# Changing a nanobody against a bacterial DUF433 domain-containing protein

Target, the DUF433 domain-containing protein: MFQPTQYNLIQKTPGVCGGNARIRDTRIPVWTLVSFRQQGVSEQELLENYPGLNQQDLTAAWSYYAQHSAEIDQIIADDN

Starting nanobody binder, numbered sequentially rather than by an antibody scheme: QVQLQESGGGLVQAGGSLRLSCAASGTFYRIYVMGWYRQAPGKERELVASITRHGNTYYADSVKGRFTISRDNAKNTVYLQMNSLKPEDTAVYYCAVEAYLDPNSPGFDEYWGQGTQVTVSS

Structure prediction before any mutation:
């Protein structure tokens, strides 16, 4: 039995979210989640305010950021 | 919330040019991505070009070198300059945007125009 890959939880699609890494098939990019965490928004607040997100989604976003921090940091800086 | 109005479509001979425009209006905090899709009869809608608020662009391979997307953030308007047009570019062209209404939302909502016809005769 094959395990879901990181691709299933984080994907890039041309034209969607500017081609940036996003959660599953949503229009929630990793960079916005990272930006909110840097501003002090808790995981609990994210989950309570955005019921389409779950803990696996957030864990995948943080794992992606840890491996691609320069990419995500640049996107955050550019979209201010 | 966001309304999109396309213009600039029409009939043109092969080798000709057209410039499409799409103006966004309504209530929103920020428009992140603006883009153009097209749908020819009997075909699925396809992304033609997109541009982020900082000018990062994407083009479908079929239009690279012939089409140029640009945007004017002050007017919330996106443009598609279409040069060296071919009969296979004939389609309804749809403006689409990703916008967020609330700066505290992590995600975007997608909005679509009603489309403008481009017909390229051989």
């Amino acid at each position: 039995m094959f395990q879901p890959t990181q691709y299933n939880l984080i994907q890039k699609t041309p034209g969607v979210c500017g081609g940036n890494a996003r959660i599953r098939d949503t229009r929630i990019p990793v960079w916005t989640l990272v930006s909110f965490r840097q501003q002090g928004v808790s995981e609990q607040e994210l989950l309570e305010n955005y019921p389409g997100l779950n803990q696996q989604d957030l864990t995948a976003a943080w794992s992606y950021y840890a491996q691609h921090s320069a990419e995500i940091d640049q996107i955050i800086a550019d979209d201010n | 919330q966001v309304q999109l109005q396309e213009s600039g479509g029409g009939l043109v001979q092969a080798g000709g040019s057209l410039r499409l425009s799409c103006a966004a209006s309504g209530t929103f905090y920020r428009i992140y991505v603006m883009g153009w899709y097209r749908q020819a009869p009997g075909k699925e809608r396809e992304l033609v070009a997109s541009i982020t608020r900082h000018g990062n662009t994407y083009y479908a391979d079929s239009v690279k070198g012939r089409f140029t997307i640009s945007r004017d953030n002050a007017k919330n308007t996106v443009y598609l300059q279409m040069n060296s047009l071919k009969p296979e570019d004939t389609a309804v062209y749809y403006c689409a945007v990703e916008a967020y209404l609330d700066p505290n939302s992590p995600g975007f909502d997608e909005y679509w125009g009603q489309g403008t016809q481009v017909t390229v005769s051989s």

Every structure described here is computed, and every gain, loss or tie is an estimate rather than a measurement.

## P106I/G107Y/F108H

The variant P106I/G107Y/F108H ranks far worse than the starting design, which remains the parent sequence. All three changes lie in the binder's CDR3 loop. Pro106 rests against target Ile28, Leu33, Phe36 and Tyr50, Gly107 grazes target Arg27 and Ile28, and Phe108 meets target Cys17 and Pro29. The variant cannot be placed reliably on the target, and the loss cannot be assigned to any one change.

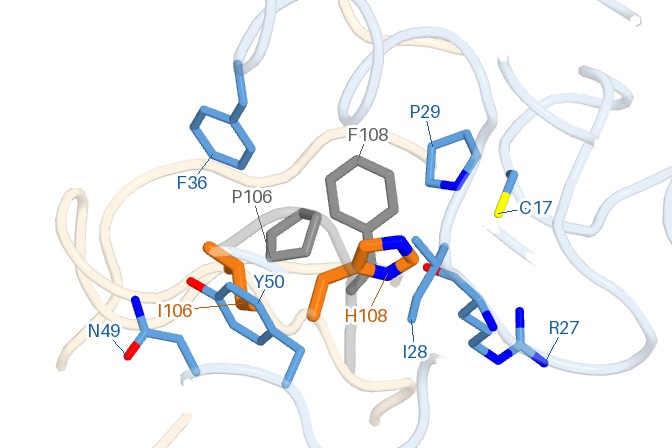
P106I and F108H, overlaid on the parent's pose near target Cys17, Pro29, Phe36 and Tyr50, with old side chains gray, new ones orange and target residues blue. Here and below, any dashes link polar atoms that lie close in one sampled model; only those that persist from model to model count as bonds in the text.

## P106G

With P106G alone, the modelled interaction gets much weaker. The binder's proline ring contacts a hydrophobic cluster on the target, and its backbone hydrogen-bonds to target Thr32. Glycine has no side chain to offer that cluster and makes the loop more flexible. Either effect could explain why no dependable complex emerges.

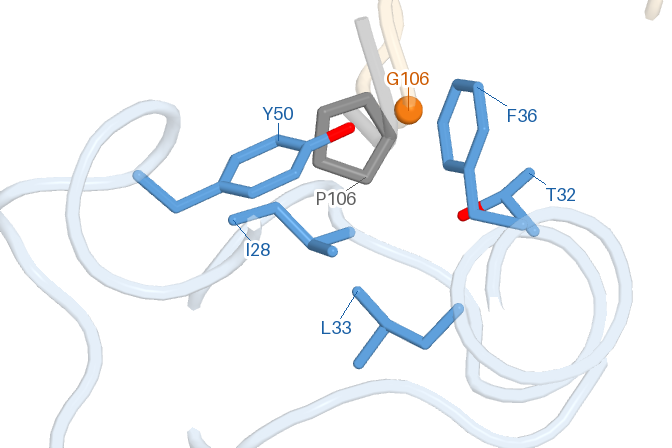
P106G beside target Ile28, Thr32, Leu33, Phe36 and Tyr50.

## P106V

P106V is favored by the calculation and enters the parent sequence. Valine keeps proline's partners, target Ile28, Leu33, Phe36 and Tyr50, along with the backbone hydrogen bond to Thr32. Elsewhere, binder His54 loses its contact with target Asp79. These contacts do not explain the gain, though a branched aliphatic side chain may fit the cluster more closely than a ring.

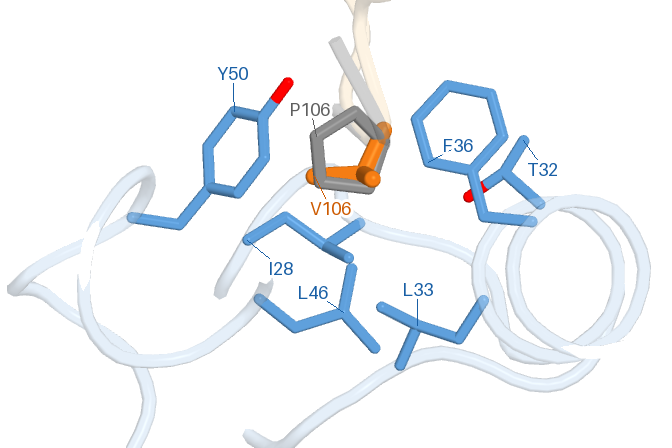
P106V among target Ile28, Leu33, Phe36, Leu46 and Tyr50.

## R30H/Y32S/E98Q

The calculation strongly disfavors R30H/Y32S/E98Q. In the parent's CDR1, Arg30 forms a salt bridge with target Asp79, while Tyr32 touches target Cys17 and hydrogen-bonds to Asn20. In CDR3, Glu98 pairs with target Arg27 and hydrogen-bonds to the Cys17 backbone. The variant, whose placement is uncertain, gives up two full charges and an aromatic ring together, so any of these losses could matter.

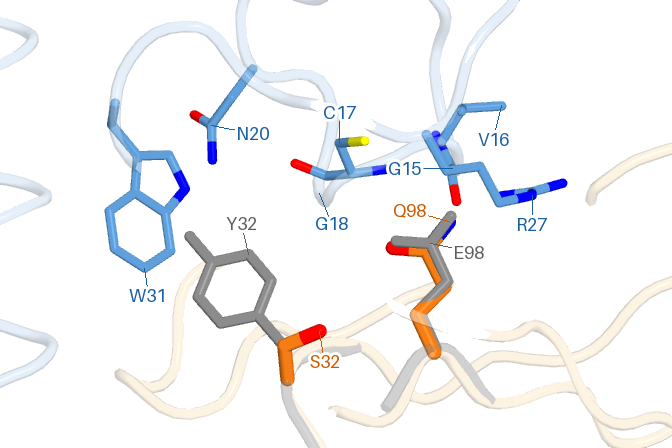
E98Q and Y32S, superimposed on the parent's pose near target Cys17, Asn20, Arg27 and Trp31.

## S50G/T52S/V106A

S50G/T52S/V106A ranks far below the parent sequence. In the binder's CDR2, Ser50 and Thr52 only brush target Gly15 and Gly18, respectively, whereas Val106 sits against the hydrophobic cluster. All three side chains shrink, and no reliable arrangement is found. Lost packing at 106 would fit the glycine result, but this variant does not isolate it.

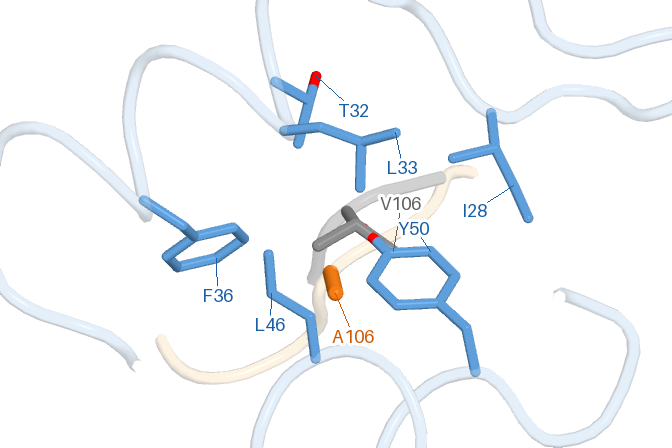
V106A with target Ile28, Leu33, Phe36 and Tyr50.

## Y32H

Y32H makes the modelled interaction much weaker. This CDR1 tyrosine combines a contact to target Cys17 with a hydrogen bond to Asn20. Histidine is also aromatic and can hydrogen-bond, yet it yields no trustworthy complex. Being shorter and more polar, it may be unable to serve both partners.

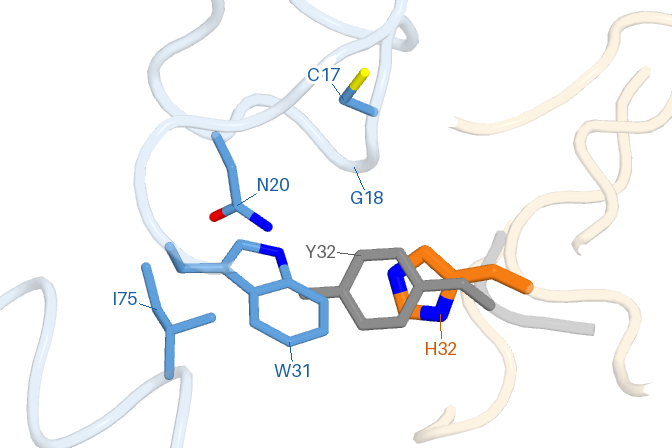
Y32H near target Cys17, Asn20 and Trp31.

## E98D

E98D leaves the ranking about the same, and the parent sequence keeps glutamate. Aspartate preserves the salt bridge to target Arg27 and the hydrogen bond to the Cys17 backbone, losing the contact with Val16. At this CDR3 position, the carboxylate appears to matter more than the length of the chain carrying it.

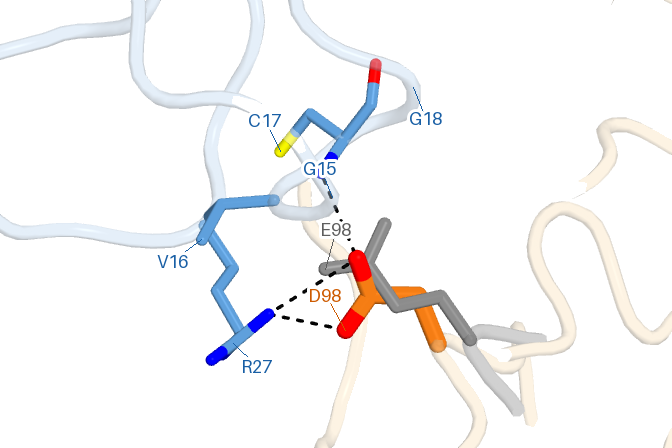
E98D beside target Val16, Cys17 and Arg27.

## Y58R

Y58R is heavily disfavored by the calculation. Binder Tyr58, in CDR2, lies against target Pro14, and aromatic rings commonly make good partners for proline. Arginine substitutes a flexible, charged chain, and the binder's position becomes uncertain. Loss of the ring-to-ring contact is a plausible cause.

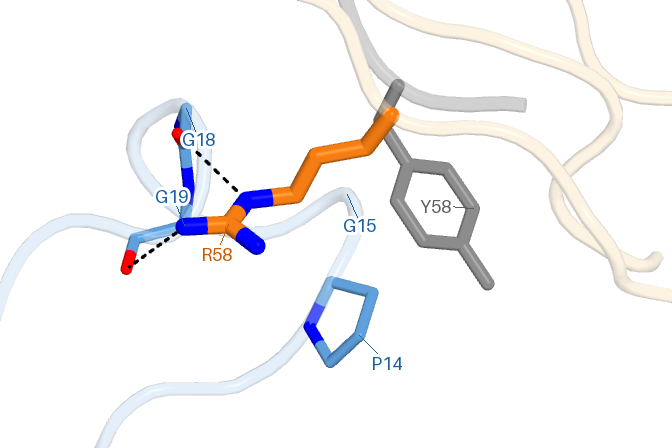
Y58R near target Pro14, Gly15, Gly18 and Gly19.

## N104S

The calculation is essentially indifferent to N104S, so asparagine stays. Both residues hydrogen-bond to target Tyr50 through the binder's CDR3 backbone. A main-chain bond need not depend on the side chain, which probably explains why this exchange is tolerated.

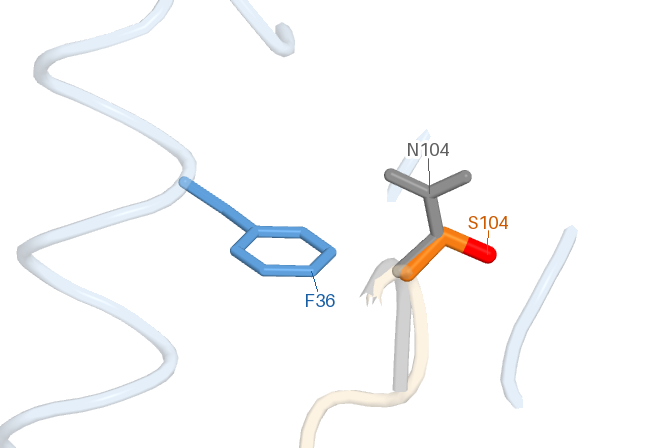
N104S with target Phe36.

## V106I

V106I ranks about level with the parent sequence, which retains valine. Isoleucine reaches the same hydrophobic target residues and keeps the backbone bond to target Thr32. The site seems to accept an extra carbon without rewarding it. This also suggests that isoleucine alone was not the problem in P106I/G107Y/F108H.

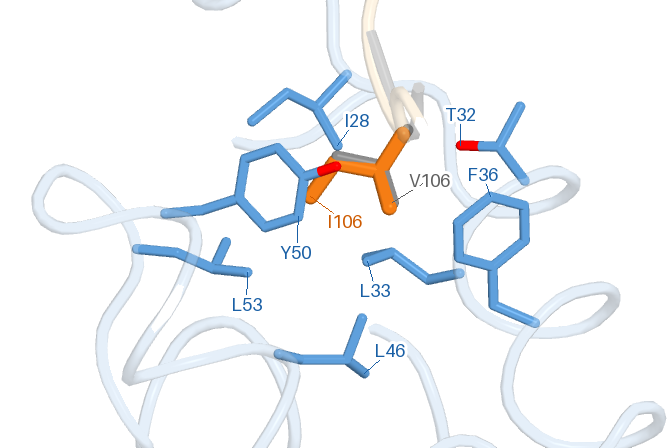
V106I among target Ile28, Leu33, Phe36, Leu46, Tyr50 and Leu53.

## F108I

The modelled interaction weakens sharply with F108I. Binder Phe108 contacts target Cys17 and Pro29, while its backbone hydrogen-bonds to that of Arg27. Isoleucine gives no dependable placement, so hydrophobicity alone is apparently insufficient. Its branch at the beta carbon, right beside the main chain, may disturb that backbone pairing.

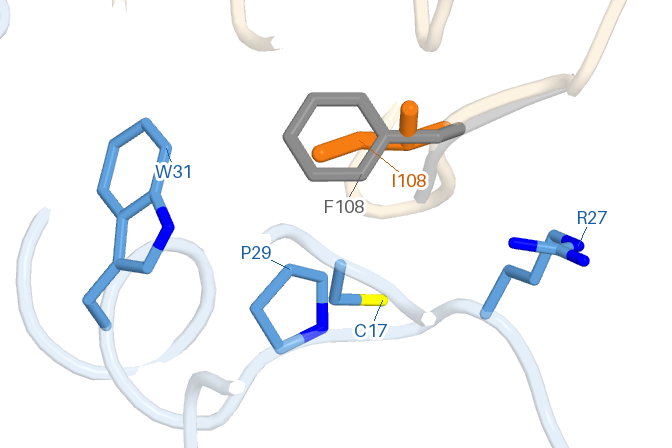
F108I beside target Cys17, Arg27, Pro29 and Trp31.

## F108L

F108L ranks better and is carried forward alongside P106V. Leucine keeps the contact with target Cys17 and the backbone bond to Arg27 but gives up Pro29. Unlike isoleucine, both leucine and phenylalanine are unbranched at the beta carbon, which may be the shape this site needs.

Other contacts shift too. Binder Tyr100 gains a hydrogen bond to target Thr32 as Val106 loses its own, binder His54 regains target Asp79, and binder Tyr32 loses target Cys17. The benefit may therefore extend beyond position 108.

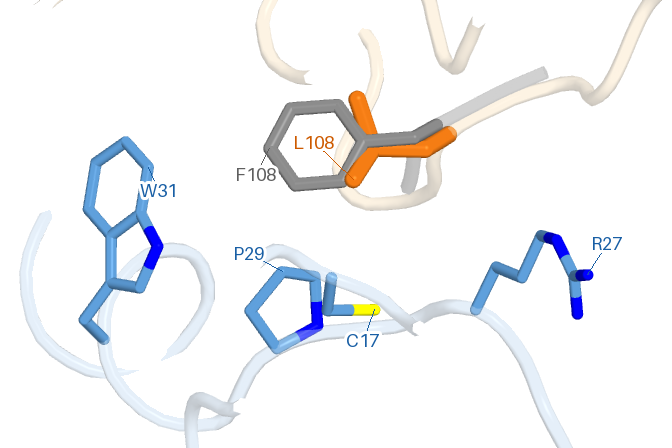
F108L beside target Cys17, Arg27, Pro29 and Trp31.

## S105T/G107M/L108A

S105T/G107M/L108A ranks far worse. Within CDR3, Thr105 adds a hydrogen bond to target Tyr50 and Met107 lies against target Arg27 and Ile28, where their predecessors made only glancing contact. Ala108 keeps the backbone bond but loses target Cys17.

Binder Tyr32 also trades target Asn20 for Asp79, and binder Tyr100 loses target Trp31 and Thr32, although Val106 recovers its backbone bond. The losses presumably outweigh the gains, a reminder that new contacts do not guarantee a better prediction.

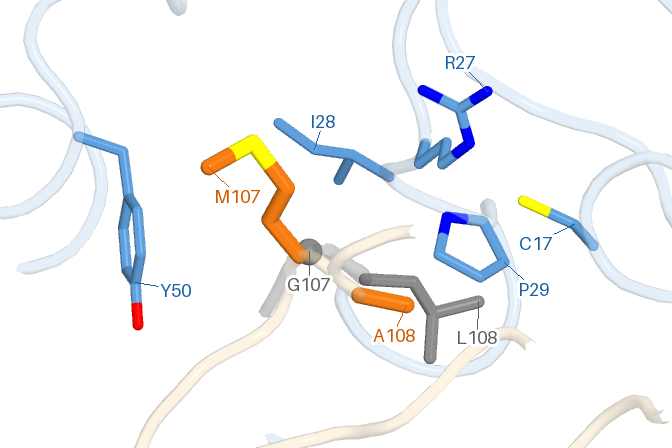
L108A and G107M near target Cys17, Arg27, Ile28 and Pro29.

## V106N

V106N greatly weakens the modelled interaction. Asparagine is close to valine in size, but it brings a polar amide to a position facing target Ile28, Leu33, Phe36 and Tyr50. No reliable complex results. Burying an amide without suitable partners is costly, and the series at 106 suggests a need for nonpolar bulk.

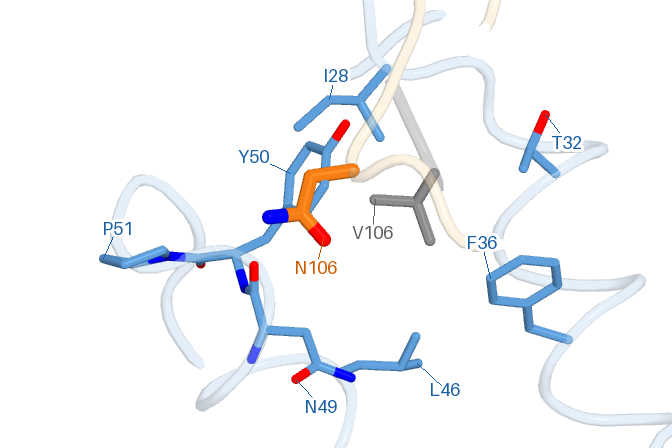
V106N, overlaid on the parent's pose near target Ile28, Phe36, Leu46 and Tyr50.

## Y32A/G107D/L108V

Y32A/G107D/L108V falls far behind the parent sequence in the ranking. Alanine removes the binder side chain that meets target Asn20 and Trp31, aspartate adds charge where glycine skims target Arg27 and Ile28, and valine introduces beta branching at 108. The variant has no well-defined placement. Its result echoes Y32H and F108I without separating the causes.

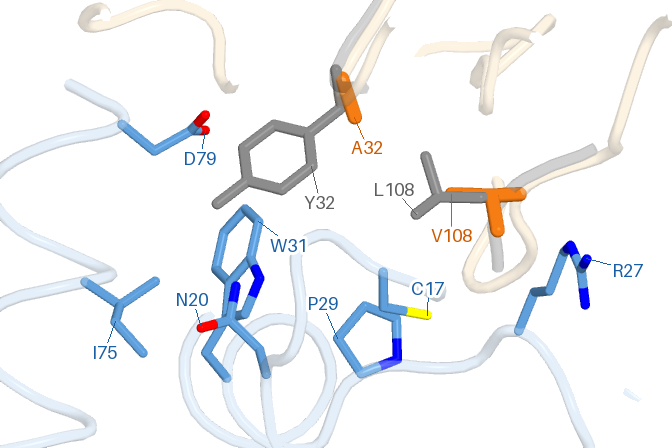
Y32A and L108V, superimposed on the parent's pose near target Cys17, Asn20, Arg27 and Trp31.

## E110L

With E110L the modelled interaction gets stronger, and the change joins the parent sequence. Binder Glu110, in CDR3, both lies against target Arg27 and forms a salt bridge with it. Leucine keeps only the packing. Since binder Glu98 already pairs with that arginine, a second carboxylate may add little, while leucine may suit the arginine's aliphatic stem.

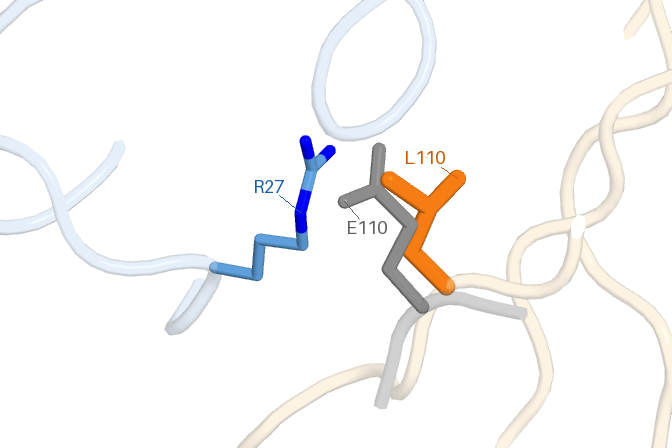
E110L beside target Arg27.

## R30K

R30K has no appreciable effect on the ranking and is not adopted here. Lysine reproduces the CDR1 arginine's salt bridge to target Asp79 and its hydrogen bond to that residue's backbone. Binder Arg53 loses its own salt bridge to Asp79 with no evident net cost. Either positive side chain seems adequate at 30.

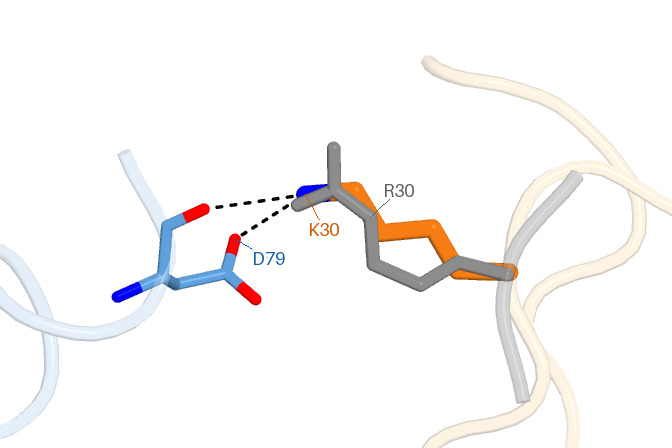
R30K beside target Asp79.

## Y32T/S50Y/N104V

The calculation disfavors Y32T/S50Y/N104V by a wide margin. The binder's new Tyr50 reaches target Pro14, Gly15 and Gly18, binder Tyr37 gains a hydrogen bond to the Gly15 backbone, and Val104 keeps the main-chain bond made by asparagine. However, threonine at binder position 32 loses target Asn20 and finds no lasting partner. Binder Val33 and Glu98 also lose packing against target Cys17 and Arg27, respectively. Removing Tyr32 is a plausible cause, but the added bulk at 50 could also displace its neighbors.

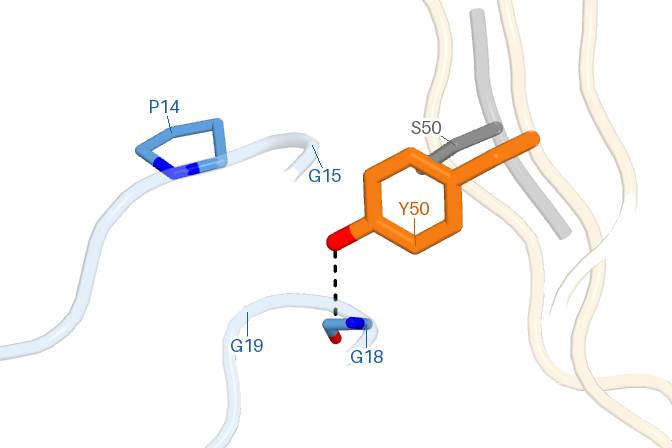
S50Y near target Pro14, Gly15, Gly18 and Gly19.

## R30K/V33T/Y100F

R30K/V33T/Y100F ranks better, and all three changes are kept. In CDR1, Lys30 retains the salt bridge to target Asp79 without the backbone bond, and Thr33 exchanges valine's contact with target Cys17 for a hydrogen bond to the Gly18 backbone. In CDR3, Phe100 stays against target Trp31 and replaces tyrosine's hydrogen bond to Thr32 with packing.

Binder Val106 regains its backbone bond to target Thr32, and binder Thr52 now meets target Gly18. R30K alone was neutral, which points toward the other two changes, but neither is tested separately.

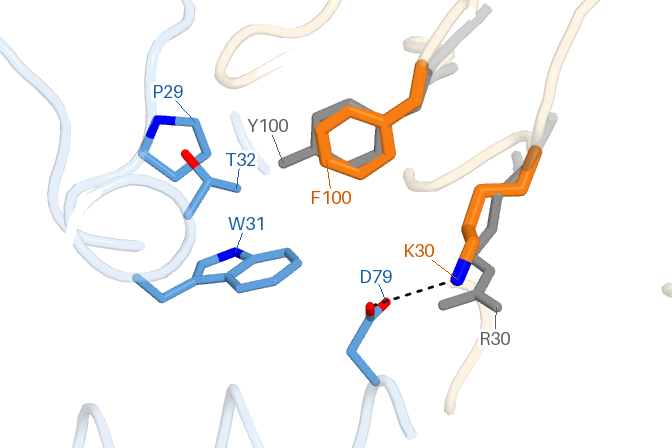
Y100F and R30K with target Pro29, Trp31, Thr32 and Asp79.

## The resulting design: R30K/V33T/Y100F/P106V/F108L/E110L

The best design overall ranks far better than the starting nanobody, and its interface is predicted with confidence.

Its sequence is: QVQLQESGGGLVQAGGSLRLSCAASGTFYKIYTMGWYRQAPGKERELVASITRHGNTYYADSVKGRFTISRDNAKNTVYLQMNSLKPEDTAVYYCAVEAFLDPNSVGLDLYWGQGTQVTVSS

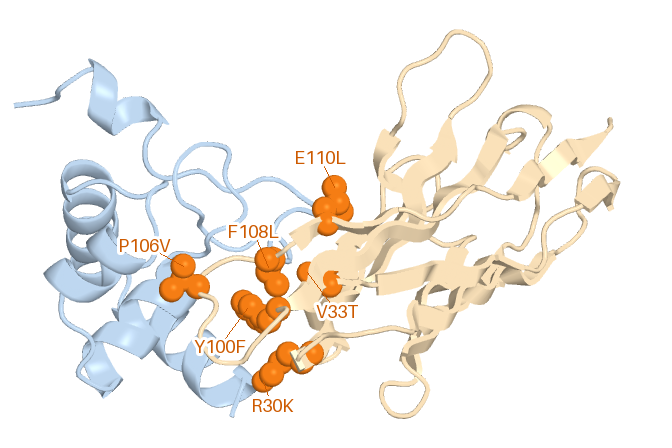
The whole final complex, with the target pale blue, the binder pale orange and side chains that differ from the start as orange spheres.

## What this target wants from a binder

The predictions favor a CDR3 with carefully shaped hydrophobic side chains. Valine or isoleucine at 106 suits the cluster of target Ile28, Leu33, Phe36 and Tyr50. Leucine is preferred at 108, where it touches target Cys17 and pairs its backbone with Arg27. That target arginine is best served by a carboxylate at binder position 98 and leucine at 110.

Outside CDR3, the calculation favors keeping Tyr32 against target Cys17, Asn20 and Trp31, and Tyr58 against target Pro14. Either arginine or lysine at 30 can pair with target Asp79. Binder Thr33 and Phe100 are supported only as part of a combination, while position 104 contributes through its backbone and tolerates serine.

The single changes predicted to cost most are glycine or asparagine at 106, isoleucine at 108, histidine at 32 and arginine at 58. Replacements of binder Gly107 appear only in disfavored combinations, so keeping glycine there is the cautious choice.